# Fitting a helical minibinder to a bacterial CBS domain protein

A protein surface that mixes oily side chains with charged ones sets a binder two chemical tasks. It has to shield the nonpolar part from water with side chains of matching shape, while leaving nearby charges either solvated or paired. Our target, a bacterial CBS domain-containing protein, has such a site. Its helices present Ile111, Ile113, Leu114, Phe138, Val141 and Met142, alongside polar Ser110 and positively charged Arg115 and Lys116.

Target sequence: MELKEIMKSPVITVNKDATIKECGDILEKHVINGAPVVDDDRVVGVITRADIFKSILPRYPEIFKDERSLSNLEYIKERISKVTRLKVTEVMGSPAMTLDQDTPVCKAGSILILRKIKQMPIMKDDQLVGIVTLTDIFRFVMKTAGQN

Starting binder, 73 residues: MTLEELYAVAMSLANDVIEVAFEEDVEFEEVEEAFETILRLISKYATKEQLKEIGKELESILENLREEIEARQ

The two are predicted to dock like this:
Amino acid sequence: MELKEIMKSPVITVNKDATIKECGDILEKHVINGAPVVDDDRVVGVITRADIFKSILPRYPEIFKDERSLSNLEYIKERISKVTRLKVTEVMGSPAMTLDQDTPVCKAGSILILRKIKQMPIMKDDQLVGIVTLTDIFRFVMKTAGQN
Amino acid sequence: MTLEELYAVAMSLANDVIEVAFEEDVEFEEVEEAFETILRLISKYATKEQLKEIGKELESILENLREEIEARQ
Repeated sequence: MELKEIMKSPVITVNKDATIKECGDILEKHVINGAPVVDDDRVVGVITRADIFKSILPRYPEIFKDERSLSNLEYIKERISKVTRLKVTEVMGSPAMTLDQDTPVCKAGSILILRKIKQMPIMKDDQLVGIVTLTDIFRFVMKTAGQN
Repeated sequence: MTLEELYAVAMSLANDVIEVAFEEDVEFEEVEEAFETILRLISKYATKEQLKEIGKELESILENLREEIEARQ
């Protein structure tokens, strides 16, 4: 059982030069939680809604400097405005790691576990052909094991 | 799920993690964290007793691995 049998395809991508606003619009339009970030045909990372949300939250030292930081609507609006103008490459998960579509599912699961990766772009040679999540891999593995 | 089914999944993932770790010179602490992740993922399908049994085996594997890695350094 290989990744090409469980991967999600076709893959919606985000250009490396896109802003977070543009990325958010793409994710909403396609009703997806994340997408590969590409430079032409080359995968350079993965961006998720969680990455964007984390970028809006103040950093640890900022929280201690301003008691109102999380409870102040104006502060949050200001953070949202700043973050939406950033480039996806400033927020995305990197380095970009990919796996070949012929990778065995259990091996892929172990790689994602070891590398702490939740979403993985899947390649056929140099072509982006799909995406998998650790959750989908593990759910498939457990379903298969329970059928015996 | 039966203990045997859960055990097979856990050991298959653990073995593959170890294989990748040796191929890529990954630190022991990262393998240890990976085994903790395996247990967390399995916990959704396992009873407390099943999880304890599998965790005990994974811990034994980690101890042997620690000794092997230290011998190579």

The structures and outcomes here are all computed, and no affinity has been measured.

The binder meets the site with its first two helices and the loop between them. Helix 1 runs from the target's Met142 past Ser110 to Arg115, while helix 2 lies along Lys116, Leu114, Ile113 and Phe138. A script picks the swaps, which are always in the binder. Each variant is compared with the template, meaning the best design so far.

## Y45V

With Y45V, the binder is far less likely to bind, by the model. In the template, Tyr45 on helix 2 rests against the target's Phe138 and Met142, but the variant cannot be placed reliably. Valine is much shorter and has no ring, so it probably leaves part of that nonpolar surface uncovered.

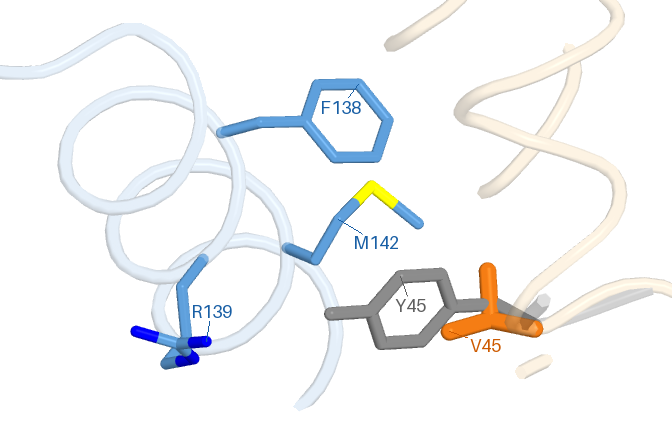
Y45V laid onto the template's pose near Phe138, Arg139 and Met142, with the old side chain gray, the new one orange and target residues blue. Throughout, dashed lines are the polar contacts of just the one model drawn; the text goes by what most predictions agree on, which may be fewer bonds.

## E23Q

E23Q leaves the prediction essentially unchanged. Glu23 on helix 1 only grazes the target's Lys107, as does the glutamine replacing it. Elsewhere, the binder's Glu33 settles against the target's Lys116. The negative charge at position 23 appears to contribute little, and the template stays as it is.

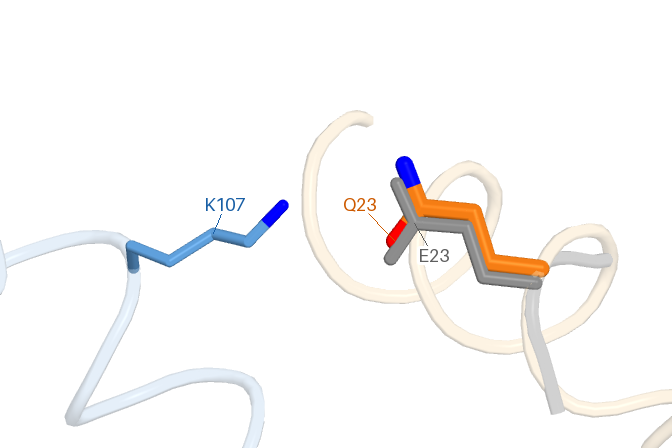
E23Q beside the target's Lys107.

## L41Y

The predicted effect of L41Y is neutral, so it is not kept. Leu41 on helix 2 contacts the target's Ile113 and Phe138. Tyrosine holds on to Phe138 but exchanges Ile113 for Leu134. There seems to be room for a ring here, with one hydrophobic contact making up for another.

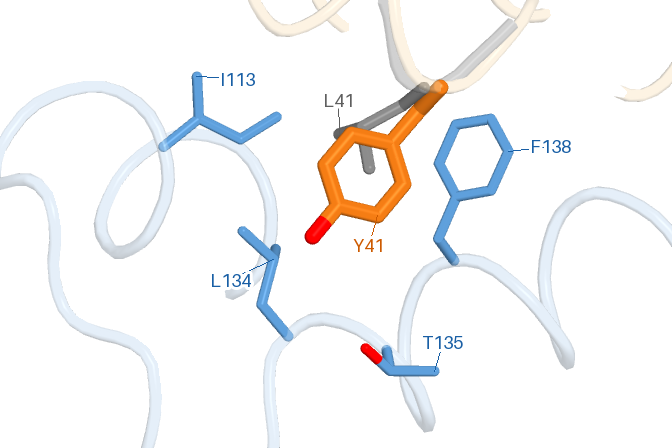
L41Y among the target's Ile113, Leu134, Thr135 and Phe138.

## E23R+Y45F

Together, E23R+Y45F have a strongly negative predicted effect, and no dependable pose emerges. Arginine reverses the charge of a residue near the target's Lys107, which could cause repulsion. Phenylalanine removes the hydroxyl from the ring that lay on Phe138 and Met142. Neither swap is tested alone, so we cannot say which does the damage.

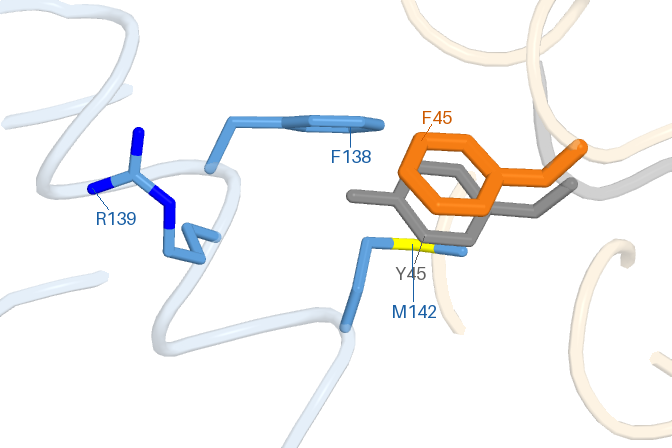
The Y45F swap, shown with the target's Phe138, Arg139 and Met142.

## E24P

By the model, E24P makes binding much less likely. Glu24, at the end of helix 1, forms a salt bridge with the target's Arg115 in the template, whereas the variant has no clear binding position. Proline cannot supply that charge, and it also lacks the backbone NH used in helical hydrogen bonds. Either loss could matter.

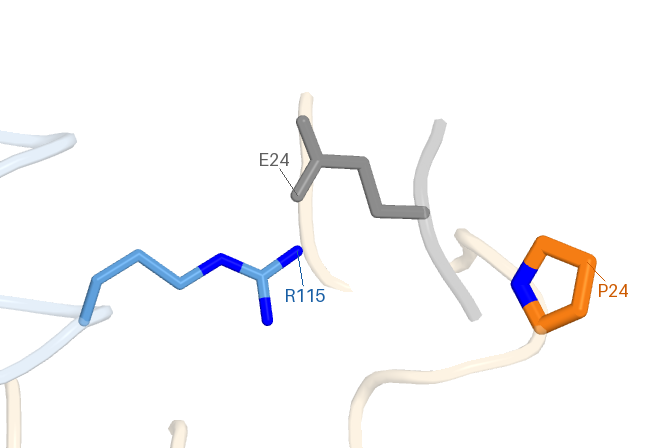
E24P superimposed on the template's pose next to the target's Arg115.

## V26F+I42R

For V26F+I42R, the predicted effect is large and negative. The binder's Val26, in the loop, normally touches the target's Leu114, and Ile42 on helix 2 touches Phe138. The model no longer settles on a complex. A bulky ring may crowd the first spot, and a charge may be costly to bury at the second, but the pair does not separate these explanations.

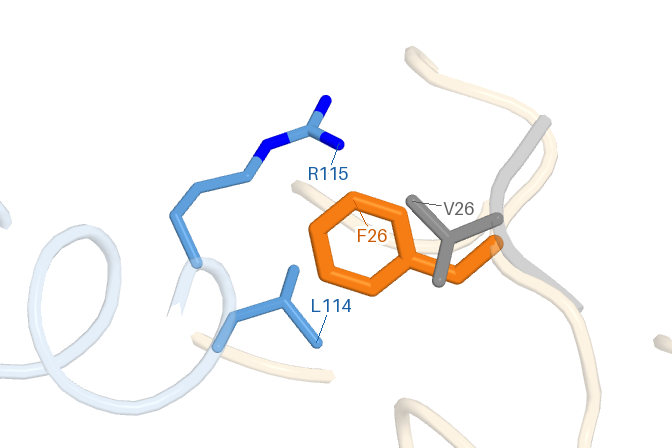
V26F laid onto the template's pose near the target's Leu114 and Arg115.

## A34M

A34M produces a binder that the model finds far less likely to bind. Ala34 on helix 2 sits directly against the target's Leu114, and with methionine the docking becomes uncertain. When a lone methyl group already reaches the target, the two backbones are close. A longer side chain probably has nowhere to go, however hydrophobic it is.

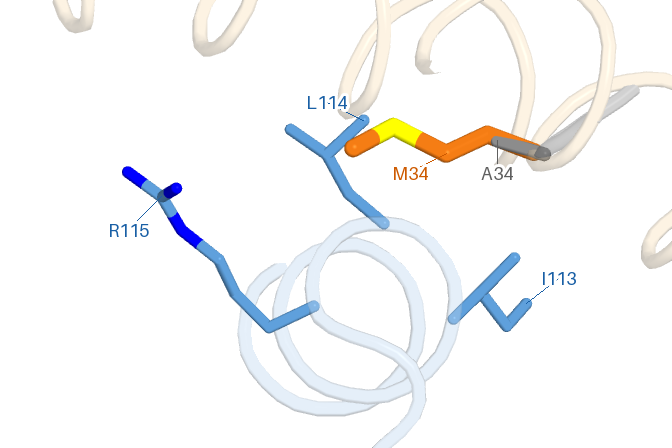
A34M placed on the template's pose beside the target's Ile113, Leu114 and Arg115.

## V17A

V17A makes no real difference to the prediction and is set aside. Val17 on helix 1 leans on the target's Ser110, while alanine just brushes Ser110 and Leu114. The binder's Asp16 meanwhile picks up a contact with the target's Lys107. Valine's packing against a small polar residue may be worth little, or the new contact may compensate.

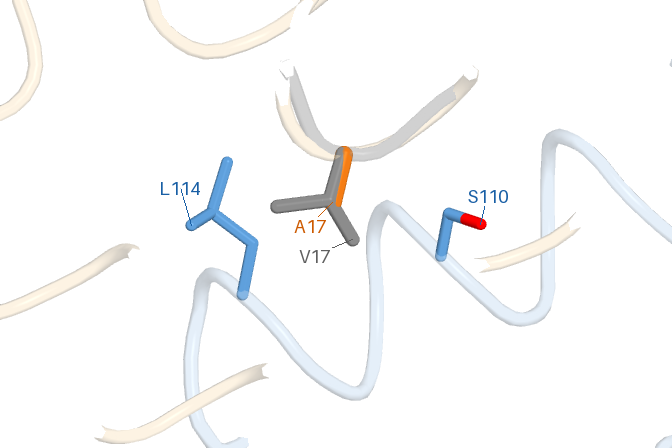
V17A with the target's Ser110 and Leu114.

## A21L

The predicted effect of A21L is sharply negative. Ala21 on helix 1 makes only marginal contact with the target's Leu114, and the leucine variant yields no trustworthy pose. A faint contact does not necessarily mean there is a cavity to fill. Leucine may collide with the target or disturb the packing of the binder's own helices.

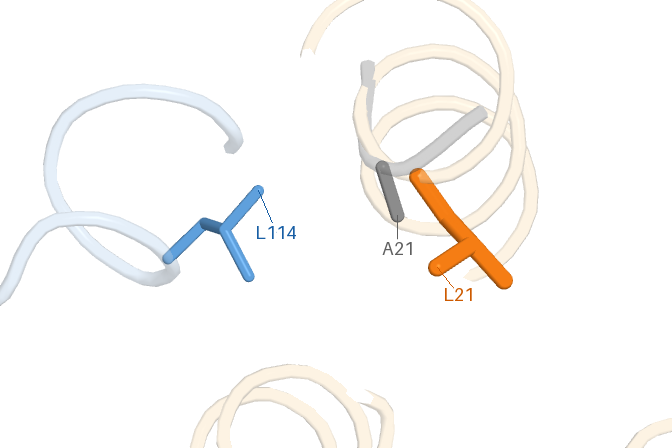
A21L overlaid on the template's pose near the target's Leu114.

## L41I

With L41I, the binder is less likely to bind, by the model. Leu41 lay against the target's Ile113 and Phe138, and the variant's placement is uncertain. Since tyrosine is tolerated here, size is an unlikely explanation. Isoleucine branches at the beta carbon, right beside the backbone, unlike leucine or tyrosine, and that shape may fit poorly.

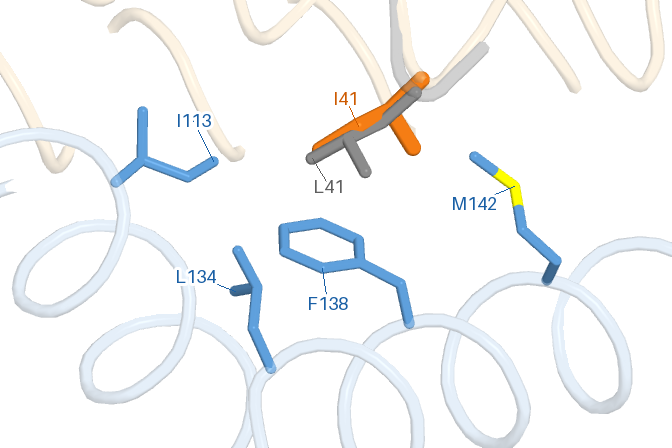
L41I among the target's Ile113, Leu134, Phe138 and Met142.

## S12V

S12V has a negative predicted effect. Ser12 on helix 1 scarcely reaches the target's Cys106, and the valine variant gives no reliable complex to inspect. So faint a contact does not explain the decline. Valine's bulkier, branched shape might be awkward at this point in the helix.

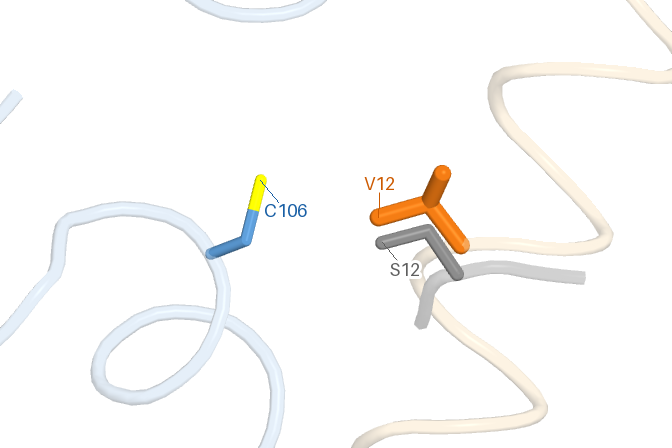
S12V next to the target's Cys106.

## E30N

The model rates E30N as less likely to bind. Glu30 on helix 2 only skims the target's Leu114, and the variant lacks a well-defined pose, so the contacts offer little explanation. Asparagine is a poorer helix former than glutamate, and it also removes a negative charge from a binder facing a positive region.

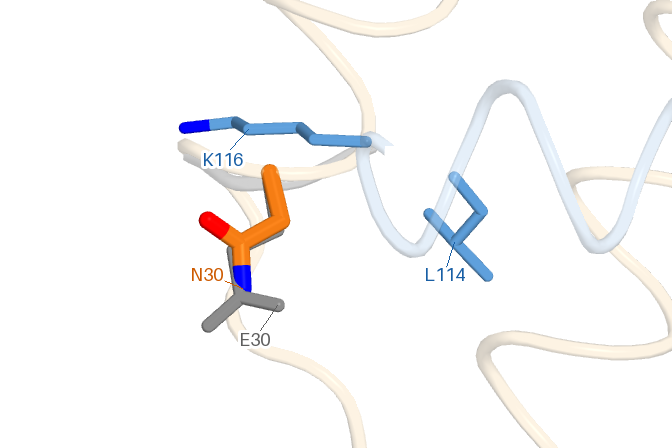
E30N near the target's Leu114 and Lys116.

## L13I

For L13I the prediction holds about level, and the template is retained. Leu13 on helix 1 contacts the target's Ile113 and Phe138 and makes a backbone hydrogen bond with Ser110. Isoleucine keeps only Phe138, and the binder's Ile38 also loses touch with Ile113. That these losses cost so little suggests leucine was not making much of this position.

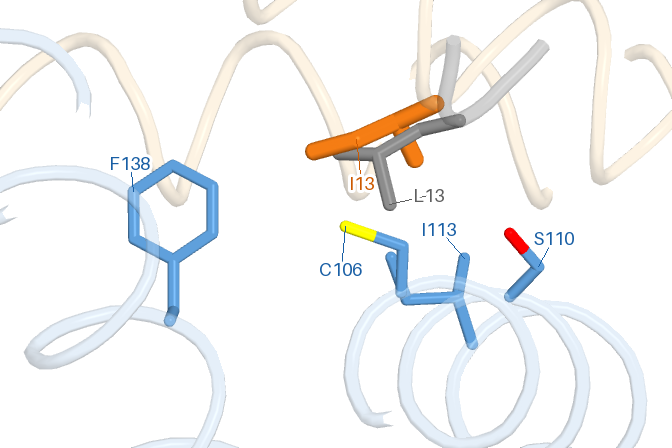
L13I with the target's Cys106, Ser110, Ile113 and Phe138.

## E24L+Y45V

E24L+Y45V is much less likely to bind, by the model. The swaps remove the glutamate that paired with the target's Arg115 and the ring that covered Phe138 and Met142, and no convincing pose remains. Y45V causes a large drop by itself, so this variant says little about leucine at position 24.

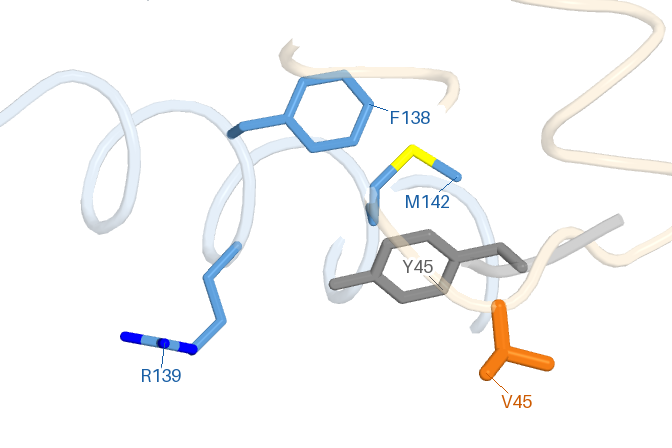
The Y45V swap laid onto the template's pose beside the target's Phe138, Arg139 and Met142.

## V20L

With V20L, the binder is more likely to bind, by the model, and this variant becomes the template. Val20 on helix 1 touches the target's Ile111 and Leu114. Leucine keeps both and extends to Ser110. Elsewhere, the binder's Glu33 gains packing against Lys116, while Leu13 loses its backbone hydrogen bond with Ser110. Leucine's extra reach probably covers the hydrophobic patch more fully, and it also suits a helix better than valine does.

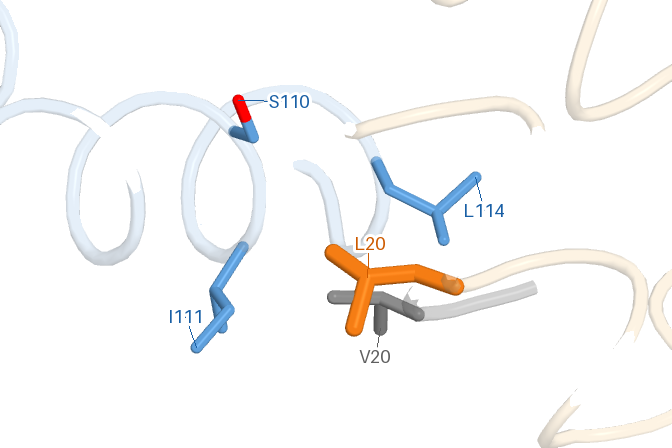
V20L against the target's Ser110, Ile111 and Leu114.

## D16K+L20I

The predicted effect of D16K+L20I is strongly negative, so the V20L template stands. Asp16 on helix 1 hydrogen bonds to the target's Ser110, whereas lysine merely grazes Cys106, Lys107 and Ser110. Ile20 touches the same target residues as Leu20, and the backbone bond from the binder's Leu13 to Ser110 returns. A positive charge near Lys107 could be at fault, as could the return of beta branching at position 20. The two cannot be disentangled here.

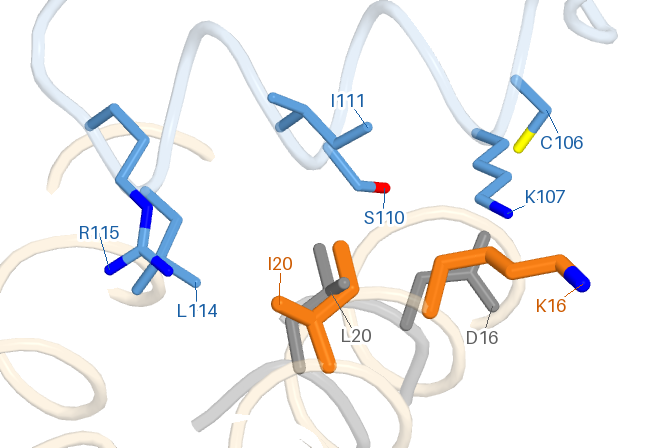
D16K+L20I with the target's Cys106, Lys107, Ser110, Ile111, Leu114 and Arg115.

## L13F

L13F has a positive predicted effect and joins V20L in the template. Leu13 reached the target's Ile113 and Phe138. Phenylalanine retains them and adds Cys106, Gly109, Ser110 and Val141, spanning both target helices. Glycine has no side chain, so Gly109 plausibly leaves a hollow that a flat ring fills better than either leucine or isoleucine.

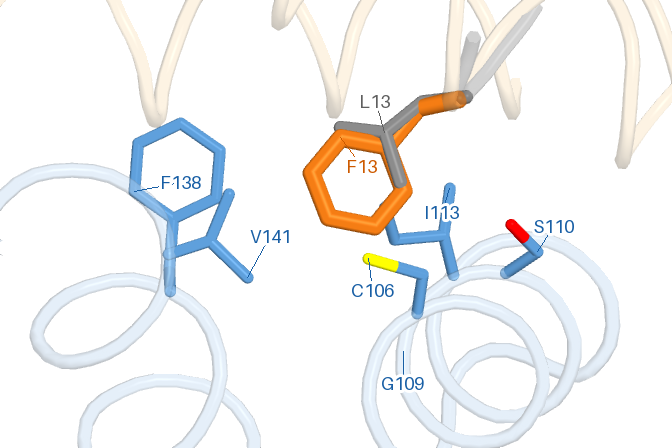
L13F among the target's Cys106, Gly109, Ser110, Ile113, Phe138 and Val141.

## D16G+L65F

By the model, D16G+L65F is more likely to bind, and both swaps are carried forward. Glycine gives up Asp16's hydrogen bond and packing with the target's Ser110, leaving only a glancing contact. Position 65, on helix 3, has no consistent contact with the target as either leucine or phenylalanine.

Other binder residues adjust. Glu5 now meets the target's Ala145, and Phe13 gains Ile137 while trading its packing on Ser110 for a backbone hydrogen bond. Removing the aspartate may let helix 1 sit differently, or Phe65 may alter the binder's internal packing. Neither swap can be credited separately.

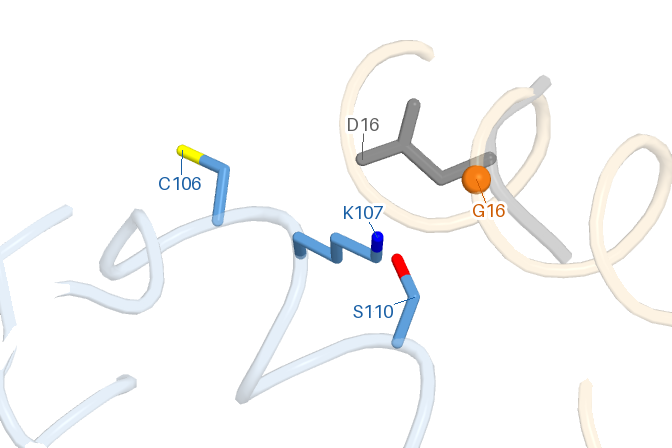
The D16G swap near the target's Cys106, Lys107 and Ser110.

## The final design: L13F+D16G+V20L+L65F

The best design overall carries L13F+D16G+V20L+L65F. By the model, it is far more likely to bind than the starting design, and its interface is predicted with confidence.

Final sequence: MTLEELYAVAMSFANGVIELAFEEDVEFEEVEEAFETILRLISKYATKEQLKEIGKELESILENFREEIEARQ

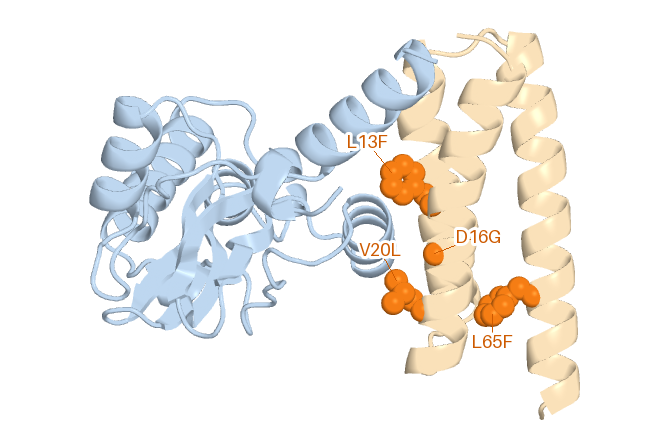
The final complex, with the target pale blue, the binder pale orange and side chains that differ from the start as orange spheres.

## What this target wants from a binder

The predictions favor a continuous hydrophobic face, with added bulk in particular places. On binder helix 1, that means phenylalanine at position 13, lying between the target's helices, and leucine at position 20, over Ile111 and Leu114. The binder's Met1 and Val9 extend the covered surface to Met142.

On helix 2, the predictions favor keeping Tyr45 against the target's Phe138 and Met142 and avoiding valine there. Position 41 accepts leucine or tyrosine but fares worse with isoleucine. The binder's Thr37, Ile38 and Ile42 complete this face, although none is tested alone. Near the target's Leu114, small side chains are preferred: enlarging binder Ala21 or Ala34 carries a large predicted penalty.

At the charged rim, the modelled interface pairs binder Glu24 with Arg115 and Glu33 with Lys116. The predictions favor keeping these acids and avoiding proline at position 24, and they prefer the original Ser12 and Glu30 to valine and asparagine. Positions 17 and 23 tolerate alanine and glutamine, respectively. Every variant that introduces a positive charge, at 16, 23 or 42, fares much worse in the model, though each also carries a second swap. The support for Gly16 and Phe65 likewise applies only to the pair.